# Substitutions in an antibody Fv modelled against ribosomal protein bS20

## The starting design

The starting design is an antibody Fv modelled on a patch of helices and loops in the small ribosomal subunit protein bS20 from Mycoplasma mycoides subsp. mycoides SC.

Target sequence: MANIKSQEKRVLTNEKSRLANKAFKSEIKTAIKKALNAKSNDDANKAELVNHAVSLVDKGLKKGIFKDNKAAREKSRLMSA

Starting design: VH: QVQLQESGPGLVKPSETLSLTCTVSGFSVSDYNLHWVRQAPGKGLEWLGVIYSEGRTIYNTPFTSRLTISVDTSKNQFSLKLSSVTAADTAVYYCARRLGADDAHWGQGTLVTVSS VL: EIVLTQSPDFQSVTPKEKVTITCRASQSVSQFLHWYQQKPDQSPKLLIKHASTLLSGIPSRFSGSGSGTDFTLTINSLEAEDAATYYCQQDYGPIYTFGQGTKLEIK

Folding the sequences together gives this model.
């Protein structure tokens, strides 16, 4: 077992990571929603929004926030809509 | 029912301005991106430009100095003006609601001939 | 300017045969490539949006594939009513462009 100070640091680091991952997942969901709406409406910036959403999904995969299957499904959803 | 109908003079003299109106029904011109596309006889489709629902326009590069697309919401119409026309501007002109979307719609097209 | 080059320009085809039309973009257009059908004396009709998504009411013999620069329209078993000119169109850039067209005729 880690000493009391090591446990306290581990708890704070875990909570900071959990909050950051939750915020990033929310950012990804928002970006995906904006991109899908822009495609549906033929918005001028639809390509930019899709590219941005794909970039965020790829970052989520690289950071270990997504499993490979989820990243592939979200990118497929963006591309096939 | 969604409909778009092009109208305007079928004959325009060189150097003058080609002016067309697209009258729409079944939707409001203020809610959609609206396009003009033309097709010279026996040739392919050429995109001219778009007016977005917020009023911004983008024109194809060869037409940036000659083309104006505008909207009249009170008449539920949008229009095309192409200045300084030549024989090369002879074409069927189409108006369209959105391109590459589920709810895309095209008018029937109207032939405009540029001749002396 | 994003140039779309279709192949072939013309094709004469026996009914029931498979038809393949290609569209090559001069630079990546991602998924923003659409296919239109234009029958004689008619306005263009959207068949496939975003490379592979078939529009409602379009027969399932039509399909599309590709992404980036290389795209294909396939008609699995040609019907007489499919005699038309087919265009690809991109809206990846702010300036939209069409391919030069592929005319299909029935033998």
């Amino acid at each position: 077992m880690a000493n009391i100070k090591s446990q306290e640091k581990r708890v704070l680091t875990n909570e900071k990571s959990r909050l950051a991952n939750k915020a990033f997942k929310s950012e990804i969901k928002t970006a995906i929603k904006k991109a899908l709406n822009a495609k549906s409406n033929d918005d001028a910036n639809k390509a930019e929004l899709v590219n941005h959403a794909v970039s965020l999904v790829d970052k989520g995969l690289k950071k270990g926030i997504f499993k490979d299957n989820k990243a592939a499904r979200e990118k497929s959803r963006l591309m096939s809509a | 029912q969604v409909q778009l109908q092009e109208s305007g003079p079928g004959l325009v003299k060189p150097s003058e301005t080609l002016s067309l109106t697209c009258t729409v029904s079944g939707f409001s011109v203020s809610d959609y991106n609206l396009h003009w596309v033309r097709q010279a006889p026996g040739k392919g489709l050429e995109w001219l430009g778009v007016i977005y629902s917020e009023g911004r326009t983008i024109y194809n590069t060869p037409f940036t100095s000659r083309l104006t697309i505008s909207v009249d919401t009170s008449k539920n119409q949008f229009s095309l003006k192409l200045s300084s026309v030549t024989a090369a501007d002879t074409a069927v002109y189409y108006c369209a609601r959105r391109l590459g979307a589920d709810d895309a719609h095209w008018g029937q097209g109207t032939l405009v001939t540029v001749s002396s | 300017e994003i140039v779309l080059t279709q192949s072939p320009d013309f094709q004469s085809v026996t009914p029931k045969e498979k038809v393949t039309i290609t569209c090559r973009a001069s630079q990546s257009v991602s998924q923003f490539l659409h296919w239109y059908q234009q029958k004689p004396d008619q306005s263009p009709k959207l068949l496939i949006k975003h490379a592979s998504t078939l529009l409602s009411g379009i027969p399932s013999r039509f399909s599309g594939s590709g992404s980036g620069t290389d795209f294909t329209l396939t008609i699995n078993s040609l019907e007489a009513e499919d005699a038309a000119t087919y265009y690809c169109q991109q809206d990846y850039g702010p300036i939209y462009t069409f391919g030069q067209g592929t005319k299909l005729e029935i033998k």

Residues are numbered sequentially along each chain. All structures and outcomes described here come from computation, and none from experiment.

The heavy chain addresses the target around N41 to A44. Heavy-chain N33 and the backbone of heavy-chain L99 hydrogen-bond to target D42, heavy-chain R98 lies against target N41 and D42, and heavy-chain Y52 rests on target A44.

Light-chain F32 covers target K46, A47 and V50, and light-chain Y92 also meets target A47. Light-chain D91 forms a salt bridge with target K46, while light-chain Y96 hydrogen-bonds to target D42 and K46. Between them, light-chain Q31, H50 and T53 reach target K39 and the target's C-terminal residues, L78 to A81.

Each design is made from the best one so far, the incumbent, and compared with it.

## Heavy-chain R98S

Heavy-chain R98, here replaced by serine, hydrogen-bonds to the backbone of target N41 and lies against N41 and D42. The modelled interface deteriorates, and the starting design remains the incumbent. The variant cannot be placed reliably, but serine is probably too short to reach what arginine reaches.

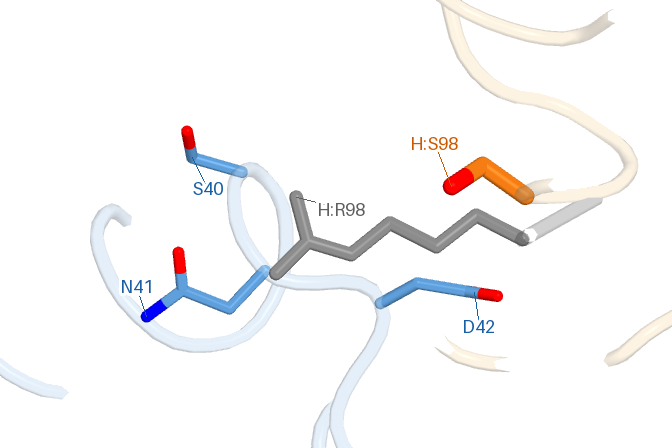
Heavy-chain R98S, with the old side chain in gray, the new one in orange and target S40, N41 and D42 in blue. These views use one predicted model apiece and draw its polar contacts as dashes; the text goes by what most predictions agree on, which may be fewer bonds.

## Light-chain Q31N

Light-chain Q31 hydrogen-bonds to target K39 and the backbone of target L78, and rests on target M79. Asparagine keeps the amide on a shorter side chain. The modelled interface improves, and this design becomes the incumbent.

Light-chain N31 stays against target M79 and now hydrogen-bonds to its backbone, which suggests that the shorter amide better matches the distance to the target. Heavy-chain R98 meanwhile loses its earlier contacts with target N41 and D42, so the local change may not be the whole explanation.

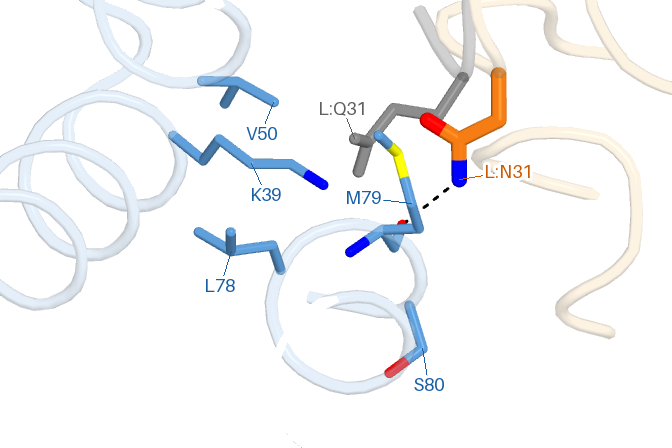
Light-chain Q31N with target K39, V50, L78, M79 and S80.

## Light-chain N31Y

Tyrosine replaces light-chain N31, which lies against target M79 and bonds to its backbone. The modelled interface deteriorates sharply, so asparagine stays. No dependable pose emerges; a bulky ring plausibly cannot reproduce the amide's short-range hydrogen bond.

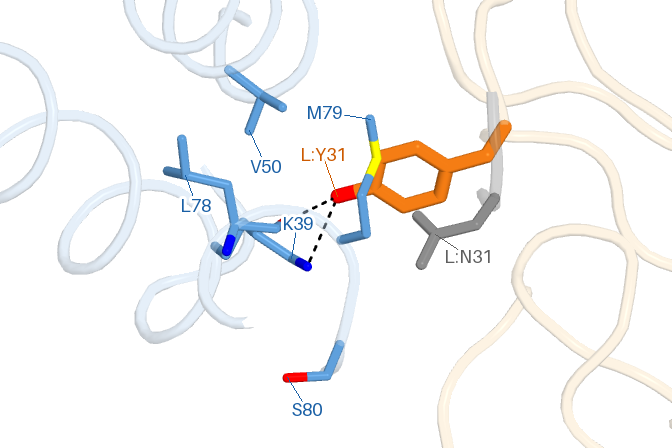
Light-chain N31Y with target K39, V50, L78, M79 and S80.

## Light-chain Y92Q

In the incumbent, light-chain Y92 rests on target A47 and hydrogen-bonds to target N51. With glutamine in its place, the modelled interface deteriorates greatly, and the substitution is dropped. The new contacts are uncertain. Glutamine can form hydrogen bonds, but presumably cannot cover the alanine's methyl group as a flat ring does.

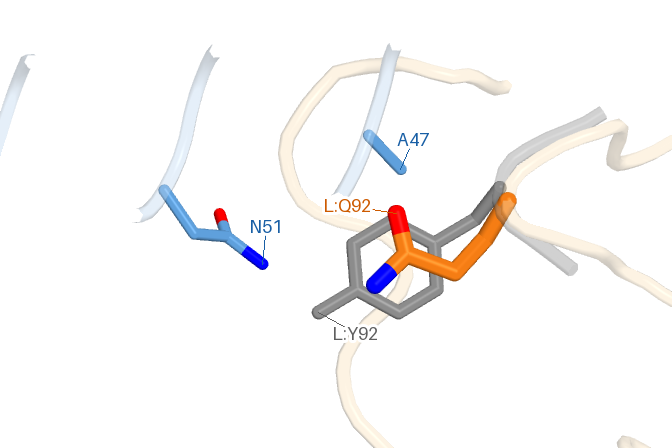
Light-chain Y92Q beside target A47 and N51.

## Light-chain Y92F

Phenylalanine keeps the ring that light-chain Y92 lays on target A47 and removes the hydroxyl available to target N51. This too brings a large deterioration of the modelled interface, and tyrosine is retained. Although the pose is unresolved, the two substitutions together suggest that the position needs both ring and hydroxyl.

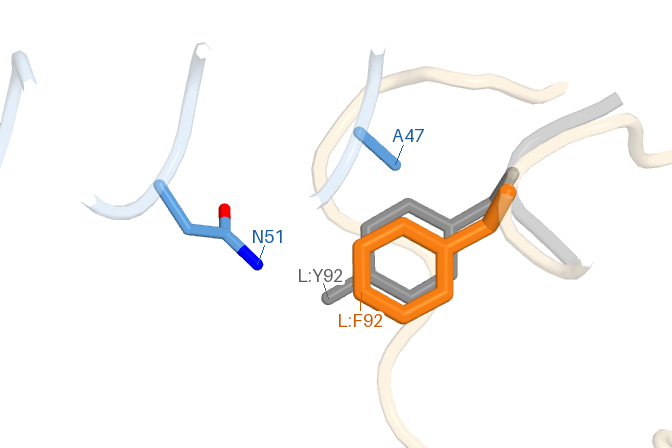
Light-chain Y92F beside target A47 and N51.

## Light-chain S30L, H50V and Y92Q

Three light-chain residues change together: S30, which grazes target M79, becomes leucine; H50, bonded to the backbone of target A81, becomes valine; and Y92, the partner of target A47 and N51, becomes glutamine. The modelled interface deteriorates severely, and none is kept. The design has no reliable placement. Since Y92Q alone is very damaging, little can be inferred about the other two.

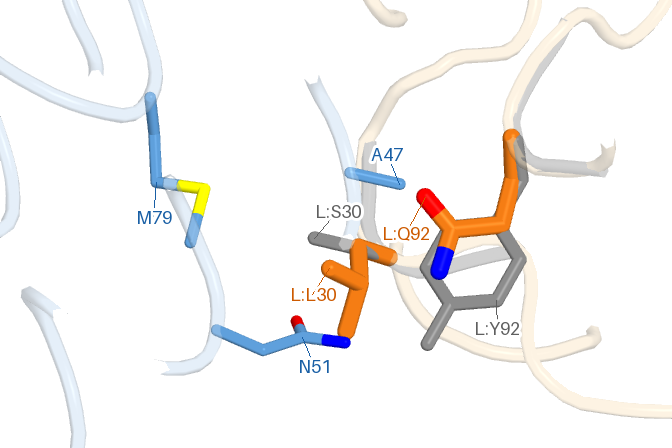
Light-chain Y92Q and S30L, laid onto the earlier design's pose, with target A47, N51 and M79.

## Light-chain D91E

Light-chain D91 forms a salt bridge with target K46 while sitting near the like charge of target D42. Glutamate carries the same charge one methylene further out. The modelled interface deteriorates markedly, and the incumbent stands. Without a trustworthy pose the cause is conjectural, but the longer side chain may misalign the salt bridge or approach target D42 too closely.

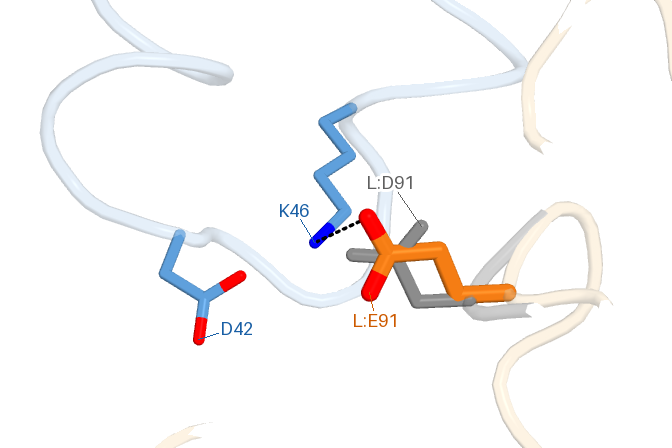
Light-chain D91E with target D42 and K46.

## Heavy-chain A101G

Heavy-chain A101, in CDR-H3, has no persistent contact with the target, and glycine removes its methyl group. The modelled interface improves, and the substitution joins light-chain Q31N in the incumbent.

Glycine makes no lasting contact either, but heavy-chain R98 again lies against target D42. Extra backbone freedom may let the loop seat the arginine better, an indirect effect that the contacts cannot establish.

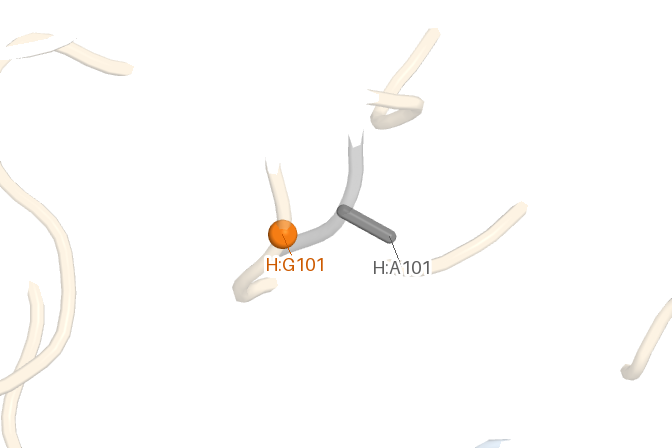
Heavy-chain A101G, with no target residue close enough to be drawn.

## Heavy-chain Y52W

Tryptophan enlarges the ring of heavy-chain Y52, which sits on target A44 from CDR-H2. The result is a steep deterioration of the modelled interface, so tyrosine remains. The variant settles into no clear pose, possibly because the indole is too broad to fit against this target loop.

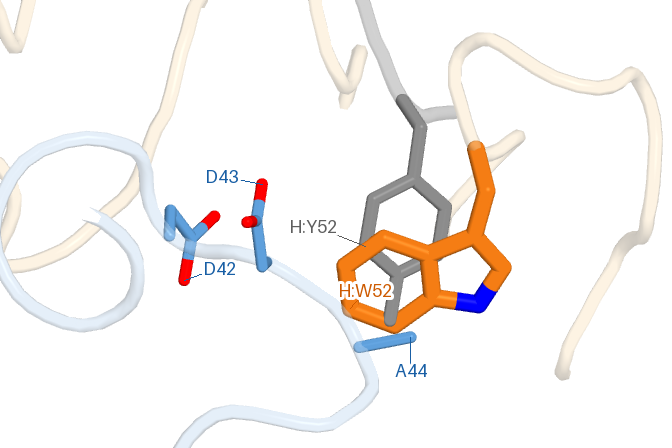
Heavy-chain Y52W with target D42, D43 and A44.

## Heavy-chain R98H with light-chain N31Y and D91Q

Heavy-chain R98, which now hydrogen-bonds to the backbones of target K39 and S40 and lies against target D42, becomes histidine. Light-chain N31, on target M79, becomes tyrosine, and light-chain D91, paired with target K46, becomes glutamine. The modelled interface deteriorates greatly, and all three are discarded. No contacts can be assigned with confidence. Three polar attachments are altered at once, so their shares of the loss cannot be separated.

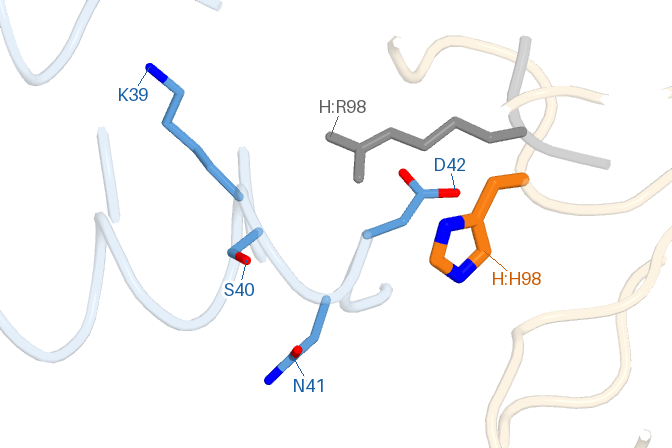
Heavy-chain R98H with target K39, S40, N41 and D42.

## Heavy-chain Y52S with light-chain T53D and Y92F

Serine replaces heavy-chain Y52 on target A44, aspartate replaces light-chain T53 at its faint contact with target S80, and phenylalanine replaces light-chain Y92 at target A47 and N51. The modelled interface deteriorates heavily, leaving the incumbent in place. The pose is again uncertain. Light-chain Y92F could account for such a loss by itself, so the effects of its companions remain unknown.

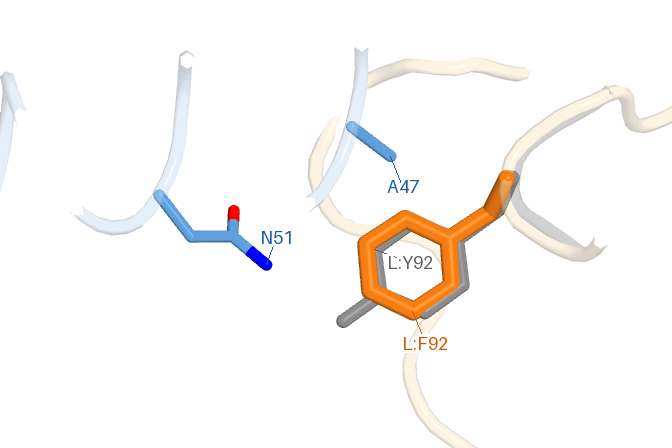
Light-chain Y92F, laid onto the earlier design's pose, with target A47 and N51.

## Heavy-chain R98W

Tryptophan takes the place of heavy-chain R98, which bonds to the backbones of target K39 and S40 and rests on target D42. The modelled interface deteriorates sharply, and arginine is kept. The indole only brushes target D42 and makes neither backbone bond, so bulk appears to be no substitute for a flexible, positively charged hydrogen-bond donor.

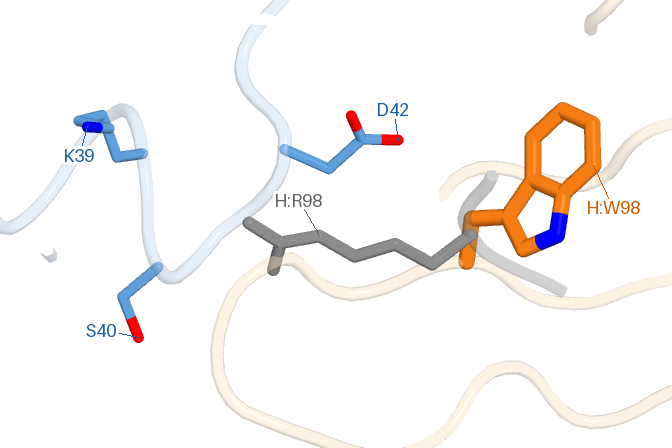
Heavy-chain R98W with target K39, S40 and D42.

## Heavy-chain R98F

The same arginine, with its contacts to target K39, S40 and D42, is exchanged for phenylalanine. A large deterioration of the modelled interface follows, and the incumbent is unchanged. This ring also just grazes target D42 and has no donor for the backbone carbonyls. Taken with serine and tryptophan, it suggests a need for both reach and hydrogen bonding, perhaps aided by positive charge near the target's aspartate.

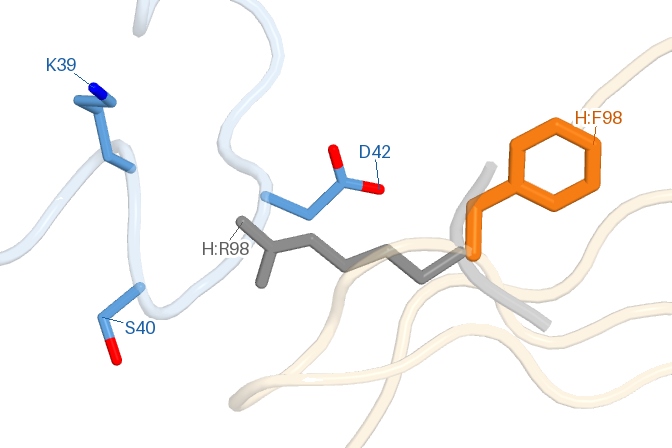
Heavy-chain R98F with target K39, S40 and D42.

## Light-chain N31L

Light-chain N31, which touches target M79 and bonds to its backbone, is replaced by leucine, similar in size but nonpolar. The modelled interface deteriorates severely, so asparagine is retained. The variant has no well-defined pose, but the comparison implies that the amide matters more than a hydrophobic match to methionine.

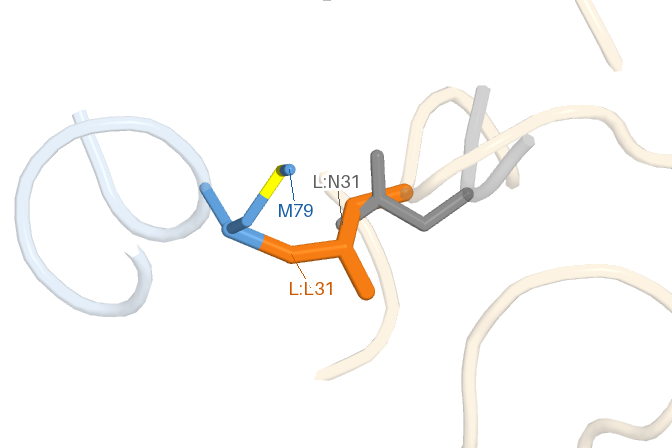
Light-chain N31L beside target M79.

## Heavy-chain S53K and E54D with light-chain P94L

Heavy-chain S53 and E54 in CDR-H2 become lysine and aspartate, and light-chain P94 in CDR-L3 becomes leucine. None of the old residues touches the target consistently. The modelled interface improves, and all three substitutions pass into the incumbent.

Heavy-chain K53 hydrogen-bonds to the backbone of target N41, and light-chain L94 rests on target A44, while heavy-chain D54 makes no stable contact. Light-chain D91 loses its close packing with target K46 but keeps the salt bridge. The longer lysine and leucine plausibly extend the interface, although no design isolates any of the three substitutions.

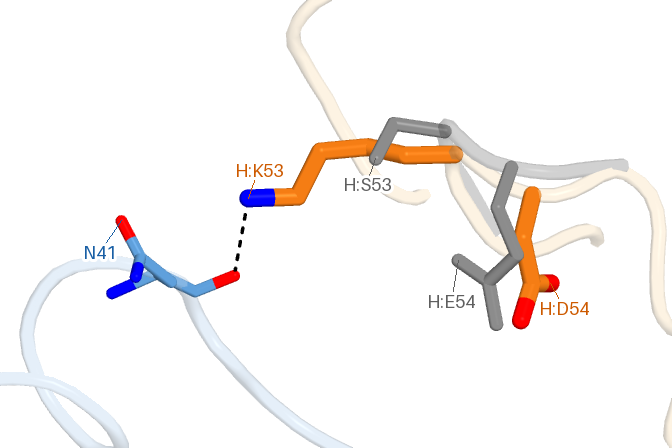
Heavy-chain S53K and E54D with target N41.

## Light-chain D91S

Serine removes the charge of light-chain D91, which pairs with target K46 and lies near target D42. The modelled interface deteriorates greatly, and aspartate stays. Light-chain S91 hydrogen-bonds through its backbone to target K46, and light-chain Y96 gains a bond to the same lysine. These neutral bonds, even with any relief of repulsion, apparently cannot replace the salt bridge.

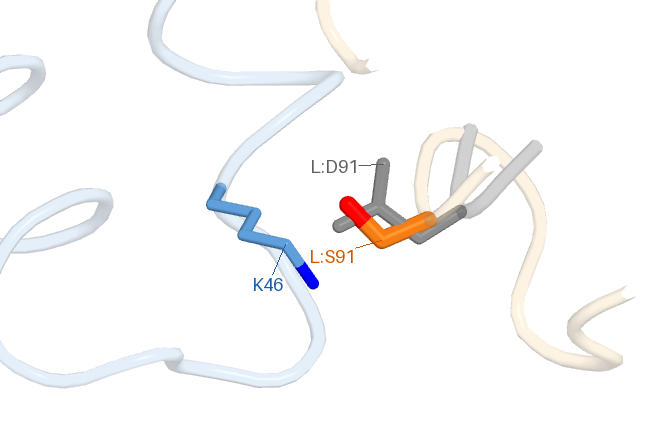
Light-chain D91S beside target K46.

## Light-chain D91Q

Glutamine puts a neutral amide where light-chain D91 meets target K46. Here also the modelled interface deteriorates by a wide margin, and the incumbent holds. Light-chain Q91 makes only glancing contact with the lysine, although light-chain Y96 again gains a hydrogen bond to it. With glutamate and serine also unfavorable, the position seems to require both the charge and the length of aspartate.

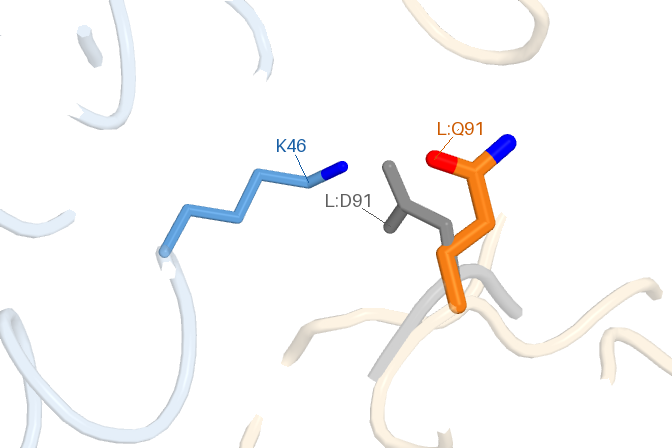
Light-chain D91Q beside target K46.

## Light-chain N31Y on the updated incumbent

Tyrosine again replaces light-chain N31, which still rests on target M79 and bonds to its backbone. The modelled interface deteriorates, though less steeply than in the earlier background, and asparagine is kept. This time the ring can be placed: it lies against target M79 without the backbone bond, which light-chain H50 now supplies. That compensation appears incomplete, consistent with a preference for the short amide.

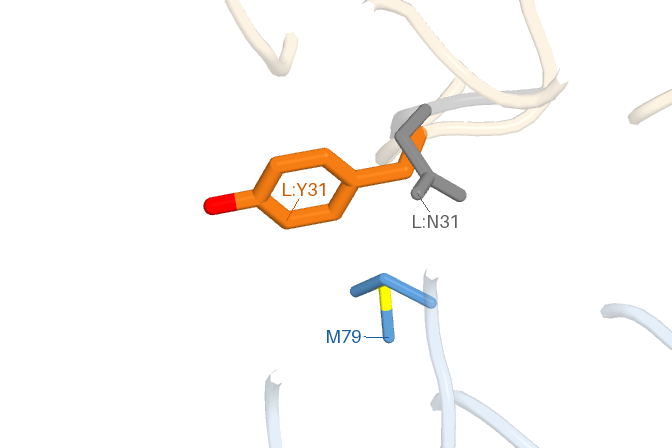
Light-chain N31Y beside target M79.

## The best design and what the target favors

The best design carries heavy-chain S53K, E54D and A101G with light-chain Q31N and P94L. Its modelled interface is greatly improved over the start and is predicted with confidence.

Final design: VH: QVQLQESGPGLVKPSETLSLTCTVSGFSVSDYNLHWVRQAPGKGLEWLGVIYKDGRTIYNTPFTSRLTISVDTSKNQFSLKLSSVTAADTAVYYCARRLGGDDAHWGQGTLVTVSS VL: EIVLTQSPDFQSVTPKEKVTITCRASQSVSNFLHWYQQKPDQSPKLLIKHASTLLSGIPSRFSGSGSGTDFTLTINSLEAEDAATYYCQQDYGLIYTFGQGTKLEIK

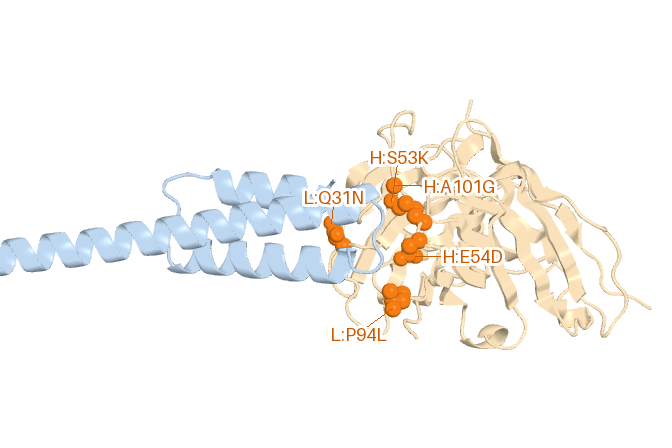
The whole final complex, with the target in pale blue, the binder in pale orange and the side chains that differ from the start as orange spheres.

The predictions favor polar side chains whose lengths match their partners. Light-chain position 91 suits aspartate, paired with target K46. Heavy-chain position 98 suits arginine, which reaches the backbones of target K39 and S40, and light-chain position 31 suits asparagine, which meets the backbone of target M79. Heavy-chain N33, heavy-chain K53 and light-chain H50 add bonds to the target backbone at D42, N41 and A81 respectively, though none is tested alone.

Over the target's small nonpolar residues, the predictions favor tyrosine at light-chain 92, covering target A47 and bonding to N51, and tyrosine at heavy-chain 52, on target A44. Light-chain L94 also meets target A44, and light-chain F32, never varied, spans target K46, A47 and V50. Away from direct contact, glycine is preferred to alanine at heavy-chain 101.

The models disfavor neutralizing or lengthening light-chain D91, putting serine or an aromatic ring at heavy-chain 98, enlarging light-chain N31 or making it nonpolar, removing the ring or hydroxyl of light-chain Y92, and widening heavy-chain Y52 to tryptophan. The predicted gains come with shortening one amide and changing residues that previously made no lasting contact, while the central side chains stay in place.